Biochemist: Which surface does this minibinder cover on its target, a STAS domain-containing protein from an unclassified Streptomyces?

The target sequence: MLELVERNGGVVTASLPVDVDFHTGPAIRSAGEALLTDDCRVLILDASSVECLDSSGITVILGFWRRLEATGGTLILATPDEHVQARLVMLGLDTVLSVTDSVTEARVMAHRAARADTPGARLHALPGTADTEAEAG

The starting binder: PEEKLRRIKRLLERLRNNPDVREAAEELIEILEELRDEIPSAKKLFSLMIRLARKALRTKNPEVRRELIDMLFNILNFVMEIYEEEKEEDSD

This is the structural model for those sequences.
Amino acid sequence: MLELVERNGGVVTASLPVDVDFHTGPAIRSAGEALLTDDCRVLILDASSVECLDSSGITVILGFWRRLEATGGTLILATPDEHVQARLVMLGLDTVLSVTDSVTEARVMAHRAARADTPGARLHALPGTADTEAEAG
Amino acid sequence: PEEKLRRIKRLLERLRNNPDVREAAEELIEILEELRDEIPSAKKLFSLMIRLARKALRTKNPEVRRELIDMLFNILNFVMEIYEEEKEEDSD
């Protein structure tokens, strides 16, 4: 089953089950629909446990990607397993999805992107060019 | 674009049954390129299908080729759903 791992701001991390295929696809789709609220900007899918990934399962992932793209979001697929990576590259998914070697890398990428979009970061910038935070200069 | 989507489906059925047909893969790529221009909301998916079709044409491993063709078929079904949804929205 697709399991929620963490929700932090607009970034959701969820883990994929061992099998992501024709049999599990409908349940994964339903669970993902529940996780993908309108305020989700980035979905990180942790594929570290995945052993079976067929074209039906990949289509479910593409469905999540399409929903995120419609609202300006993105999907990051994190997979440390070389077999899963090789299948993703063979199937060209790396040209559509963001693929990383680890959830840690995916989280860094996601949070950097979310921070850059935050208007509040611009609001506390003081007028002028001088940086007054470090008085020691 | 409906006729082209049906032709793509027919070409994929041929490739699934006889994955060693180079000419069918080349025709598939040409039609996919046309559809990519005609259905911009699925542009990235058509680009993926083109890459998969080119890989299917180049690979000598029949198991890999079969997997690529299966993926193409599943992406086509997904793209057809997107196209039908957008036709309904544009009908307003």

Structural biologist: A mostly helical patch. The binder's third and fourth helices cover a hydrophobic area formed by target residues I58, L62, W65, M90, L91 and V96, bordered by S55 and the charged R66, E69 and R87. Nothing here is measured in a lab; structures and outcomes alike are computed predictions.

Biochemist: Take the starting binder as the reference. How does it fare with K44P, K55E, V64K and I82L?

Structural biologist: Binder K44 lies against target W65 and pairs with E69, K55 hydrogen-bonds to the backbone of V89 and M90, V64 touches M90, and I82 touches R66. Predicted affinity decreases. The salt bridge and those hydrogen bonds disappear, and proline may also strain the third helix.

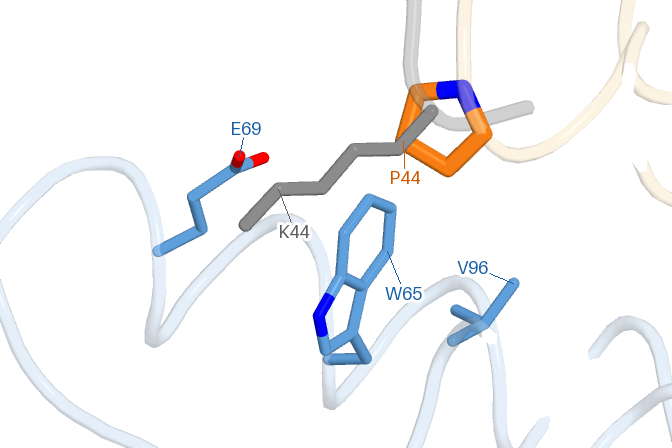
K44P near target W65, E69 and V96, with the old side chain gray, the new one orange and target residues blue. Here and below, any dashes link polar atoms that lie close in one sampled model; only those that persist from model to model count as bonds in the text.

Biochemist: What about L68Y with F73Y? Binder L68 rests on target M90, while F73 makes no lasting contact.

Structural biologist: Predicted affinity rises, and this design becomes the reference. Y68 reaches both M90 and L91, although hydrogen bonds from binder K55 to V89 and N74 to S55 are lost. The ring's wider coverage probably helps, but Y73, still off the interface, could contribute indirectly.

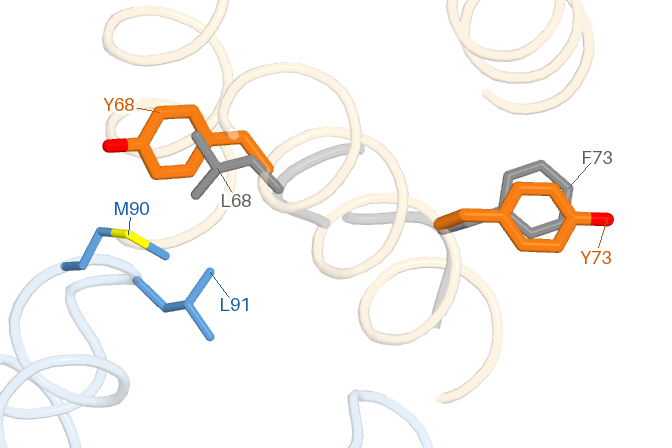
L68Y and F73Y with target M90 and L91.

Biochemist: And L48F, R51K, L52P and I75L? Binder L48 sits on target G92 and V96, R51 on T95, and L52 on L91; I75 grazes T59 and L62.

Structural biologist: The set is predicted to destabilize the complex greatly. F48 touches more residues and K51 bonds to the V89 backbone, but proline at 52, lacking an amide hydrogen, plausibly disrupts the helix carrying them.

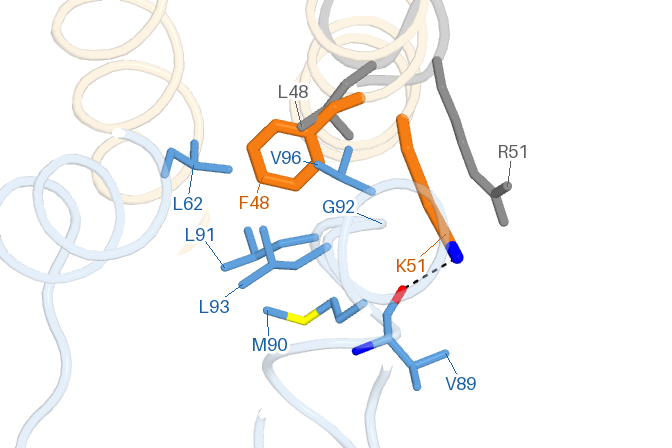
L48F and R51K beside target L62, V89 to L93, and V96.

Biochemist: Suppose L48K, D70Y and F78W replace the leucine on target G92 and V96, an aspartate skimming S55, and the ring against L62, G63 and R66.

Structural biologist: Predicted affinity falls steeply, and the binder cannot be placed reliably. Lysine may bury a charge, and tryptophan may crowd the target helix, but both are guesses.

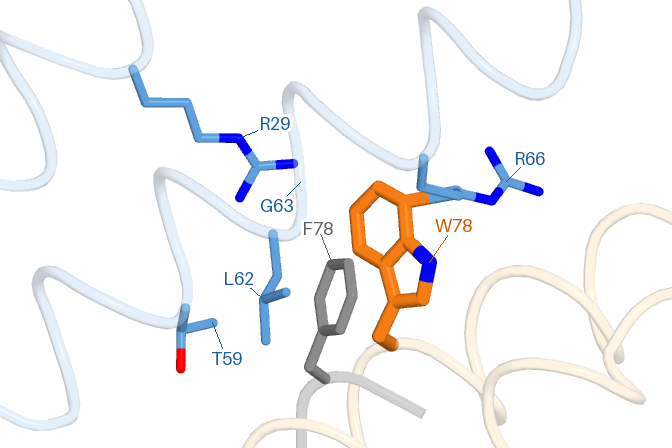
F78W with target R29, T59, L62, G63 and R66.

Biochemist: How about L48F, L52I and V64T, at binder positions touching target G92 and V96, L91, and, faintly, M90?

Structural biologist: There is a large decrease in predicted affinity. F48 adds L93 and I52 keeps L91, but R51 leaves T95, and both T64 and Y68 are off M90. Altered side-chain shapes may shift the helices' fit.

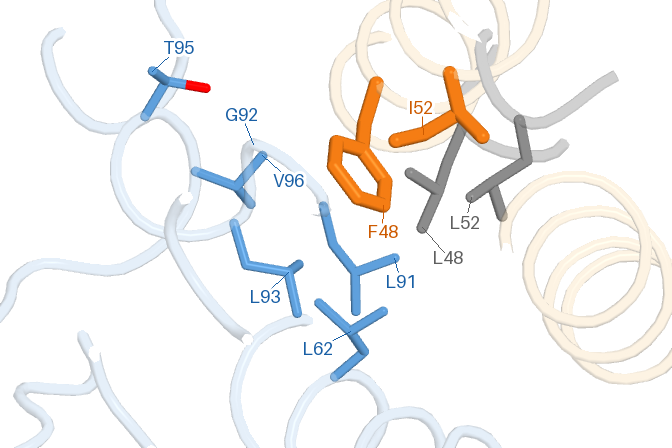
L48F and L52I near target L62, L91 to L93, T95 and V96.

Biochemist: What of V64Q, D70Y, I82V and E85Y? Binder V64 and D70 only brush target M90 and S55, while I82 leans on R66 and E85 forms a salt bridge with it.

Structural biologist: Predicted affinity falls sharply. Q64 and Y70 make closer contact and V82 stays on R66, but Y85 has no lasting partner. Losing the charge pair is one likely cost.

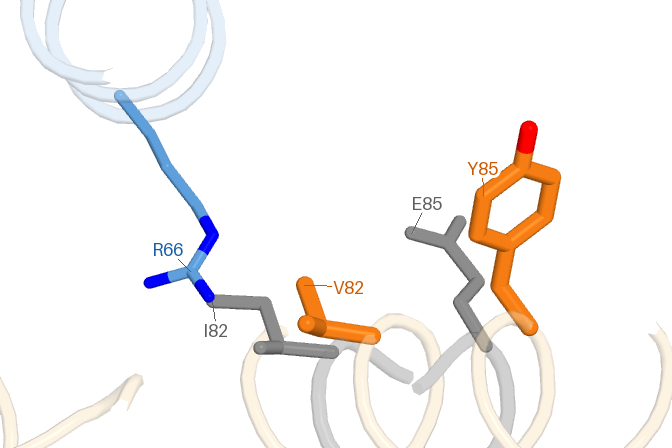
I82V and E85Y beside target R66.

Biochemist: Consider L48N, K55A, D70I and F78N. Binder L48 and F78 cover the target's hydrophobic patch, K55 bonds to the M90 backbone, and D70 grazes S55.

Structural biologist: They are predicted to destabilize the complex severely, leaving no dependable binding position. Two asparagines probably make poor replacements for nonpolar packing, and alanine cannot supply lysine's hydrogen bond.

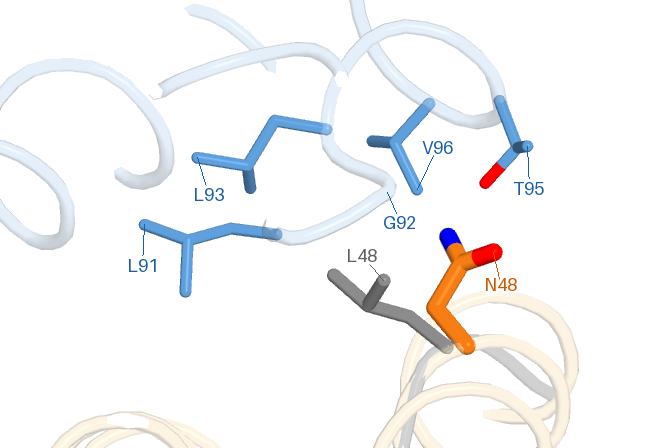
L48N, overlaid on the earlier design's pose, with target L91 to L93, T95 and V96.

Biochemist: And L48Y with E67R? Besides L48 on target G92 and V96, this changes the glutamate that pairs with R87 and touches M90.

Structural biologist: Predicted affinity decreases greatly. Y48 bonds to the L91 backbone, but the salt bridge is gone and binder R51, Y68 and F78 each lose a packing contact. Arginine near target R87 may be repelled.

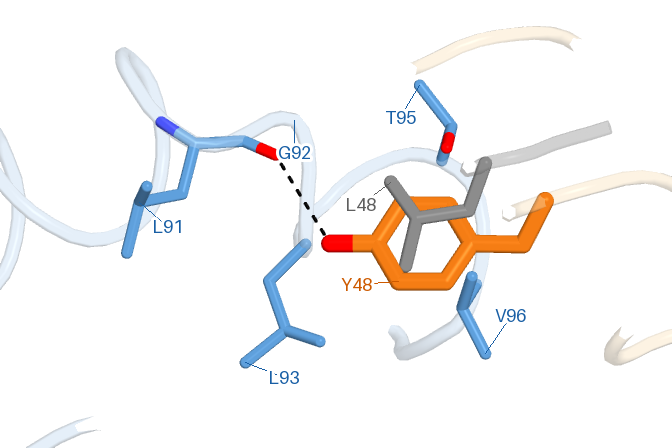
L48Y among target L91 to L93, T95 and V96.

Biochemist: What happens with L52Y, M71T and E85D? Binder L52 meets target L91, M71 nestles among S55, I58 and L91, and E85 pairs with R66.

Structural biologist: Predicted affinity falls a long way, and the docking becomes uncertain. Threonine may underfill the space at 71, while tyrosine may be too bulky at 52.

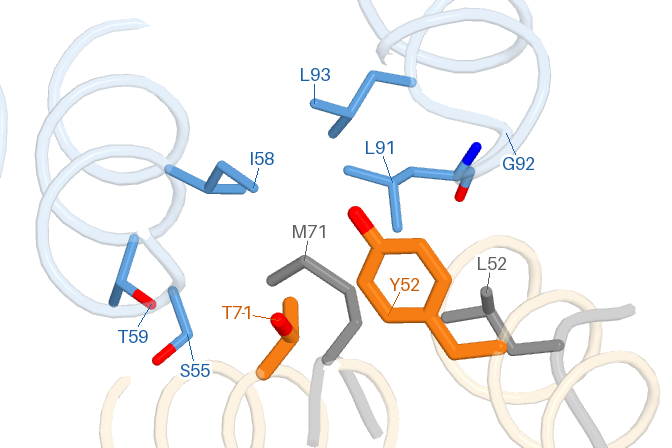
M71T and L52Y near target S55, I58, T59 and L91 to L93.

Biochemist: Take L52V, K55R, V64L and N74L. The original residues touch target L91, the M90 backbone, the edge of M90, and S55, respectively.

Structural biologist: This design is predicted to destabilize the complex strongly. R55 bonds to V89 and M90, and both new leucines make contact, yet V52 hardly reaches L91, M71 leaves S55, and F78 leaves R66. Looser packing may outweigh the gains.

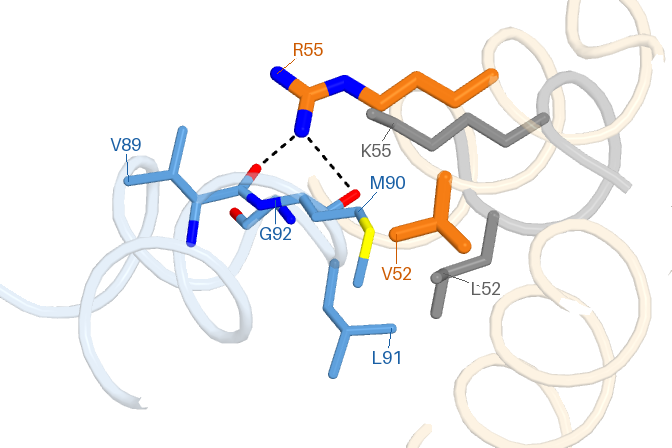
K55R and L52V beside target V89 to G92.

Biochemist: How do L45F, L48I, I82S and E85S compare? Binder L45 lies on target W65, L48 on G92 and V96, and both I82 and E85 engage R66.

Structural biologist: Predicted affinity decreases. F45 spreads across L62, W65 and R66, and I48 meets W65 and V96, but neither serine holds R66, and F78 slips off L62 and R66. That loosened edge is a plausible cause.

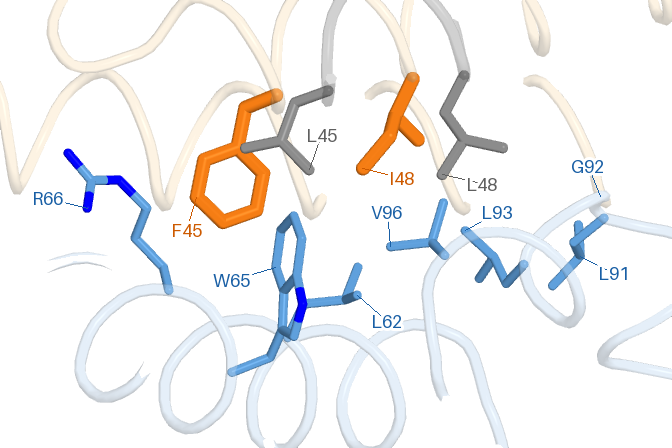
L48I and L45F with target L62, W65, R66, L91 to L93, and V96.

Biochemist: And V64D, Y68F, D70E and F78N? Binder V64 and D70 skim target M90 and S55, Y68 covers M90 and L91, and F78 covers L62, G63 and R66.

Structural biologist: A steep fall in predicted affinity follows. F68 keeps tyrosine's partners and the acids remain marginal, but N78 loses L62 and only brushes the helix. I suspect the lost hydrophobic contact.

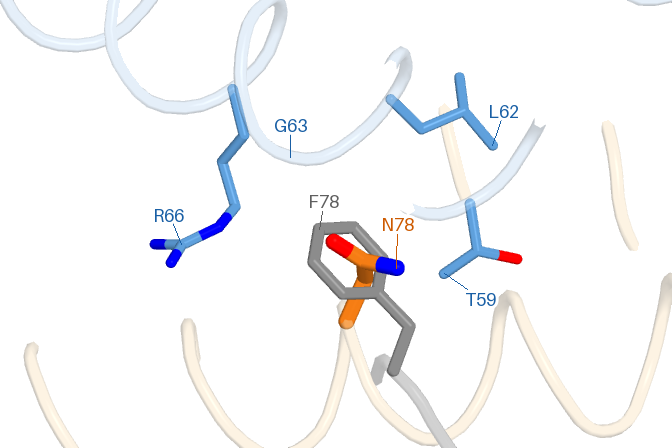
F78N facing target T59, L62, G63 and R66.

Biochemist: What about E67D and M71L, where glutamate engages target R87 and M90, and methionine contacts S55, I58 and L91?

Structural biologist: Predicted affinity decreases sharply. L71 retains methionine's partners, whereas D67 loses its own, and R51 and Y68 slip off T95 and M90. Aspartate seems too short to reach R87.

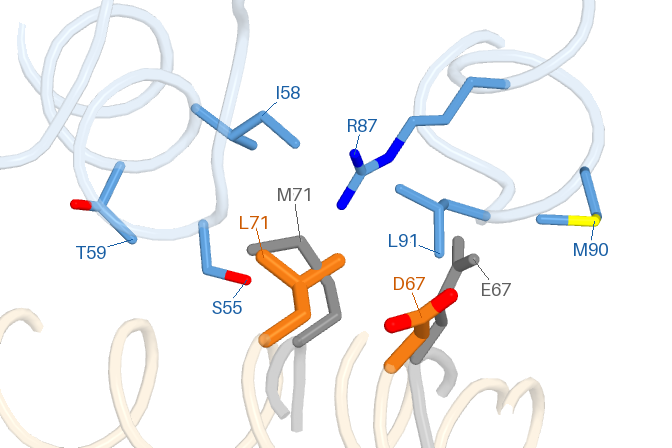
M71L and E67D with target S55, I58, T59, R87, M90 and L91.

Biochemist: Consider L48V and K55R, at the leucine on target G92 and V96 and the lysine bonded to M90.

Structural biologist: The pair is predicted to destabilize the complex. R55 preserves the backbone bond, but V48 merely grazes its surroundings, suggesting that valine is too small.

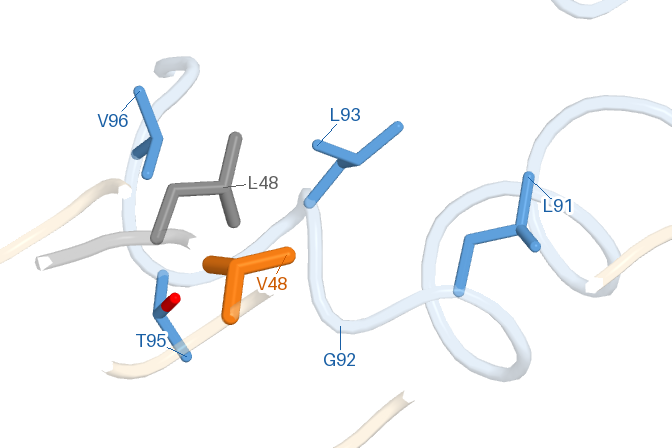
L48V near target L91 to L93, T95 and V96.

Biochemist: And E67Y with F78L? Binder E67 contacts target R87 and M90; F78 contacts L62, G63 and R66.

Structural biologist: Predicted affinity falls. Y67 moves to S55 and L91, while L78 keeps L62 and G63 but not R66. The missing R87 salt bridge is again a likely cost.

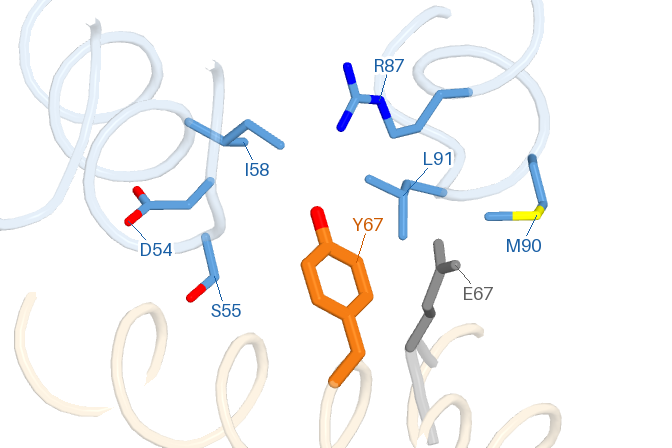
E67Y with target D54, S55, I58, R87, M90 and L91.

Biochemist: What do L48E and Y68D do, replacing the residues on target G92 and V96 and on M90 and L91?

Structural biologist: Predicted affinity decreases drastically, with no trustworthy arrangement of the two chains. Burying carboxylates against nonpolar surface would strip their water without offering a countercharge.

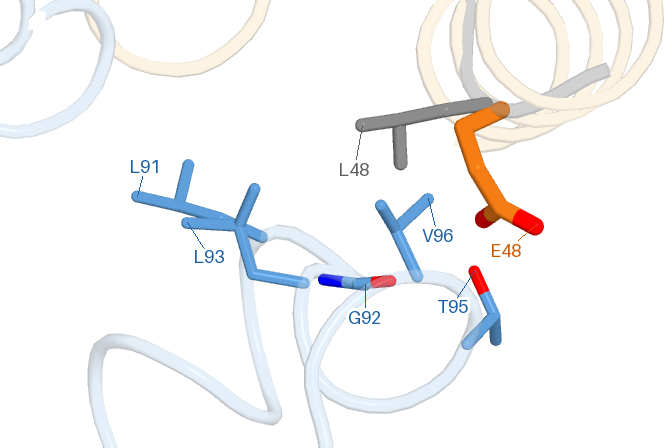
L48E, overlaid on the earlier design's pose, with target L91 to L93, T95 and V96.

Biochemist: How about A42E, R51Y and N74H? Binder A42, in a loop, has no lasting contact; R51 touches target T95, and N74 touches S55.

Structural biologist: They are predicted to stabilize the complex, giving a new reference. E42 forms a salt bridge with R66, Y51 lies over M90, L91 and G92 and bonds to the M90 backbone, and H74 spans S55 and S56. Each could help, since tiny glycine leaves room for a ring and arginine favors a nearby acid.

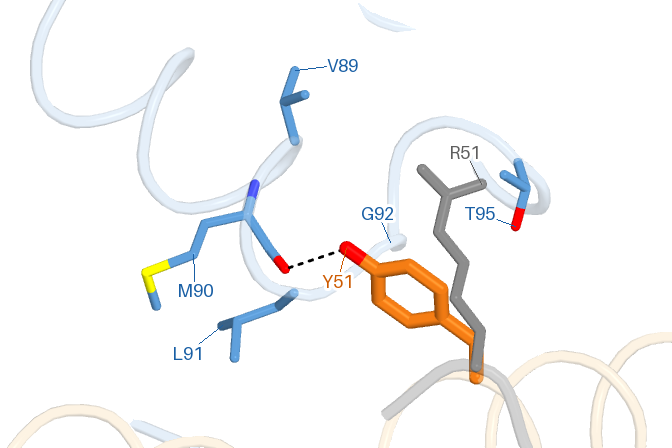
R51Y beside target V89 to G92 and T95.

Biochemist: What of L48F, Y51I and E67K? These replace the leucine on target G92 and V96, that new tyrosine, and the partner of R87.

Structural biologist: Predicted affinity falls. F48 shifts toward L93, I51 only brushes T95, and K67 touches M90 without pairing with R87. New hydrogen bonds to S55, S56 and M90 apparently cannot repay the losses.

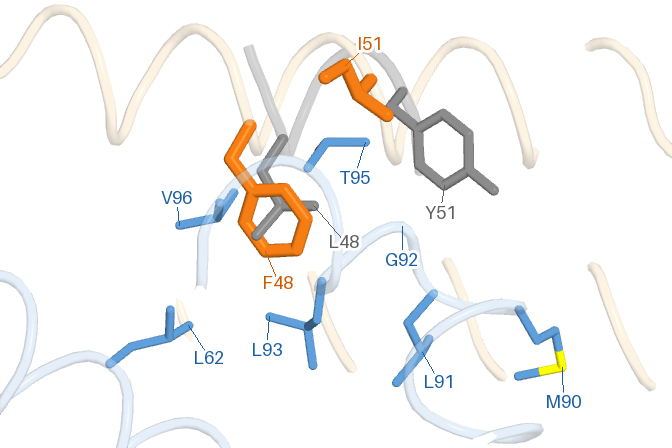
L48F and Y51I near target L62, M90 to L93, T95 and V96.

Biochemist: And L35A, D70S, M71L and F78L? Binder L35 is off the interface, D70 grazes target S55, M71 contacts S55, I58 and L91, and F78 spans T59, L62, G63 and R66.

Structural biologist: Predicted affinity increases, so these are carried forward. S70 and the L71 backbone hydrogen-bond to S55, both leucines keep their hydrophobic partners, and binder E81 pairs with target R29. The polar gains may explain it. M71L and F78L each appeared earlier alongside a change at E67, which strengthens the suspicion that losing that glutamate was costly.

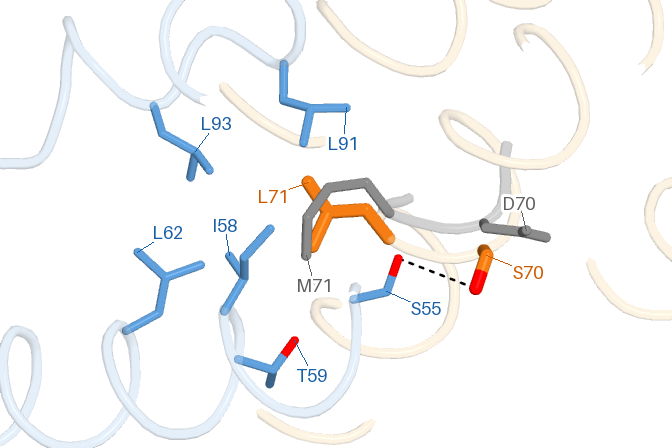
M71L and D70S with target S55, I58, T59, L62, L91 and L93.

Biochemist: Which design is best overall?

Structural biologist: That one, with predicted affinity far above the start. It carries L35A, A42E, R51Y, L68Y, D70S, M71L, F73Y, N74H and F78L.

Its sequence: PEEKLRRIKRLLERLRNNPDVREAAEELIEILEEARDEIPSEKKLFSLMIYLARKALRTKNPEVRREYISLLYHILNLVMEIYEEEKEEDSD

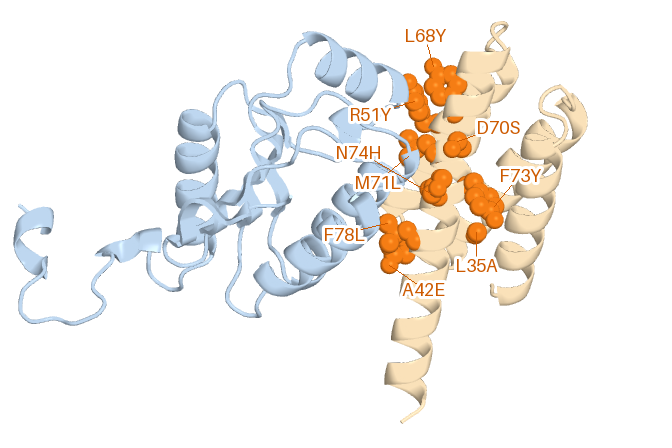
The final complex, with the target pale blue, the binder pale orange and side chains that differ from the start as orange spheres.

Biochemist: So what does this target want from a binder?

Structural biologist: No substitution appears alone, so individual preferences are inferences. The predictions favor a hydrophobic center: leucines at binder positions 45, 48 and 52 against target W65, V96 and L91, and leucine or the original residue at 71 and 78, facing I58 and L62. Tyrosines at 51 and 68 cover the stretch from M90 to G92.

At the rim, they favor matched charges: binder E67 with target R87, E42 and E86 with R66, E81 with R29, and K44 with E69. Binder S70 and H74 suit the polar spot around target S55.

They disfavor proline in the third helix, charged or small polar residues in the center, and shortening, removing or reversing the acid at 67. Every design replacing L48 or L52 has lower predicted affinity, even when the new side chain touches more of the target.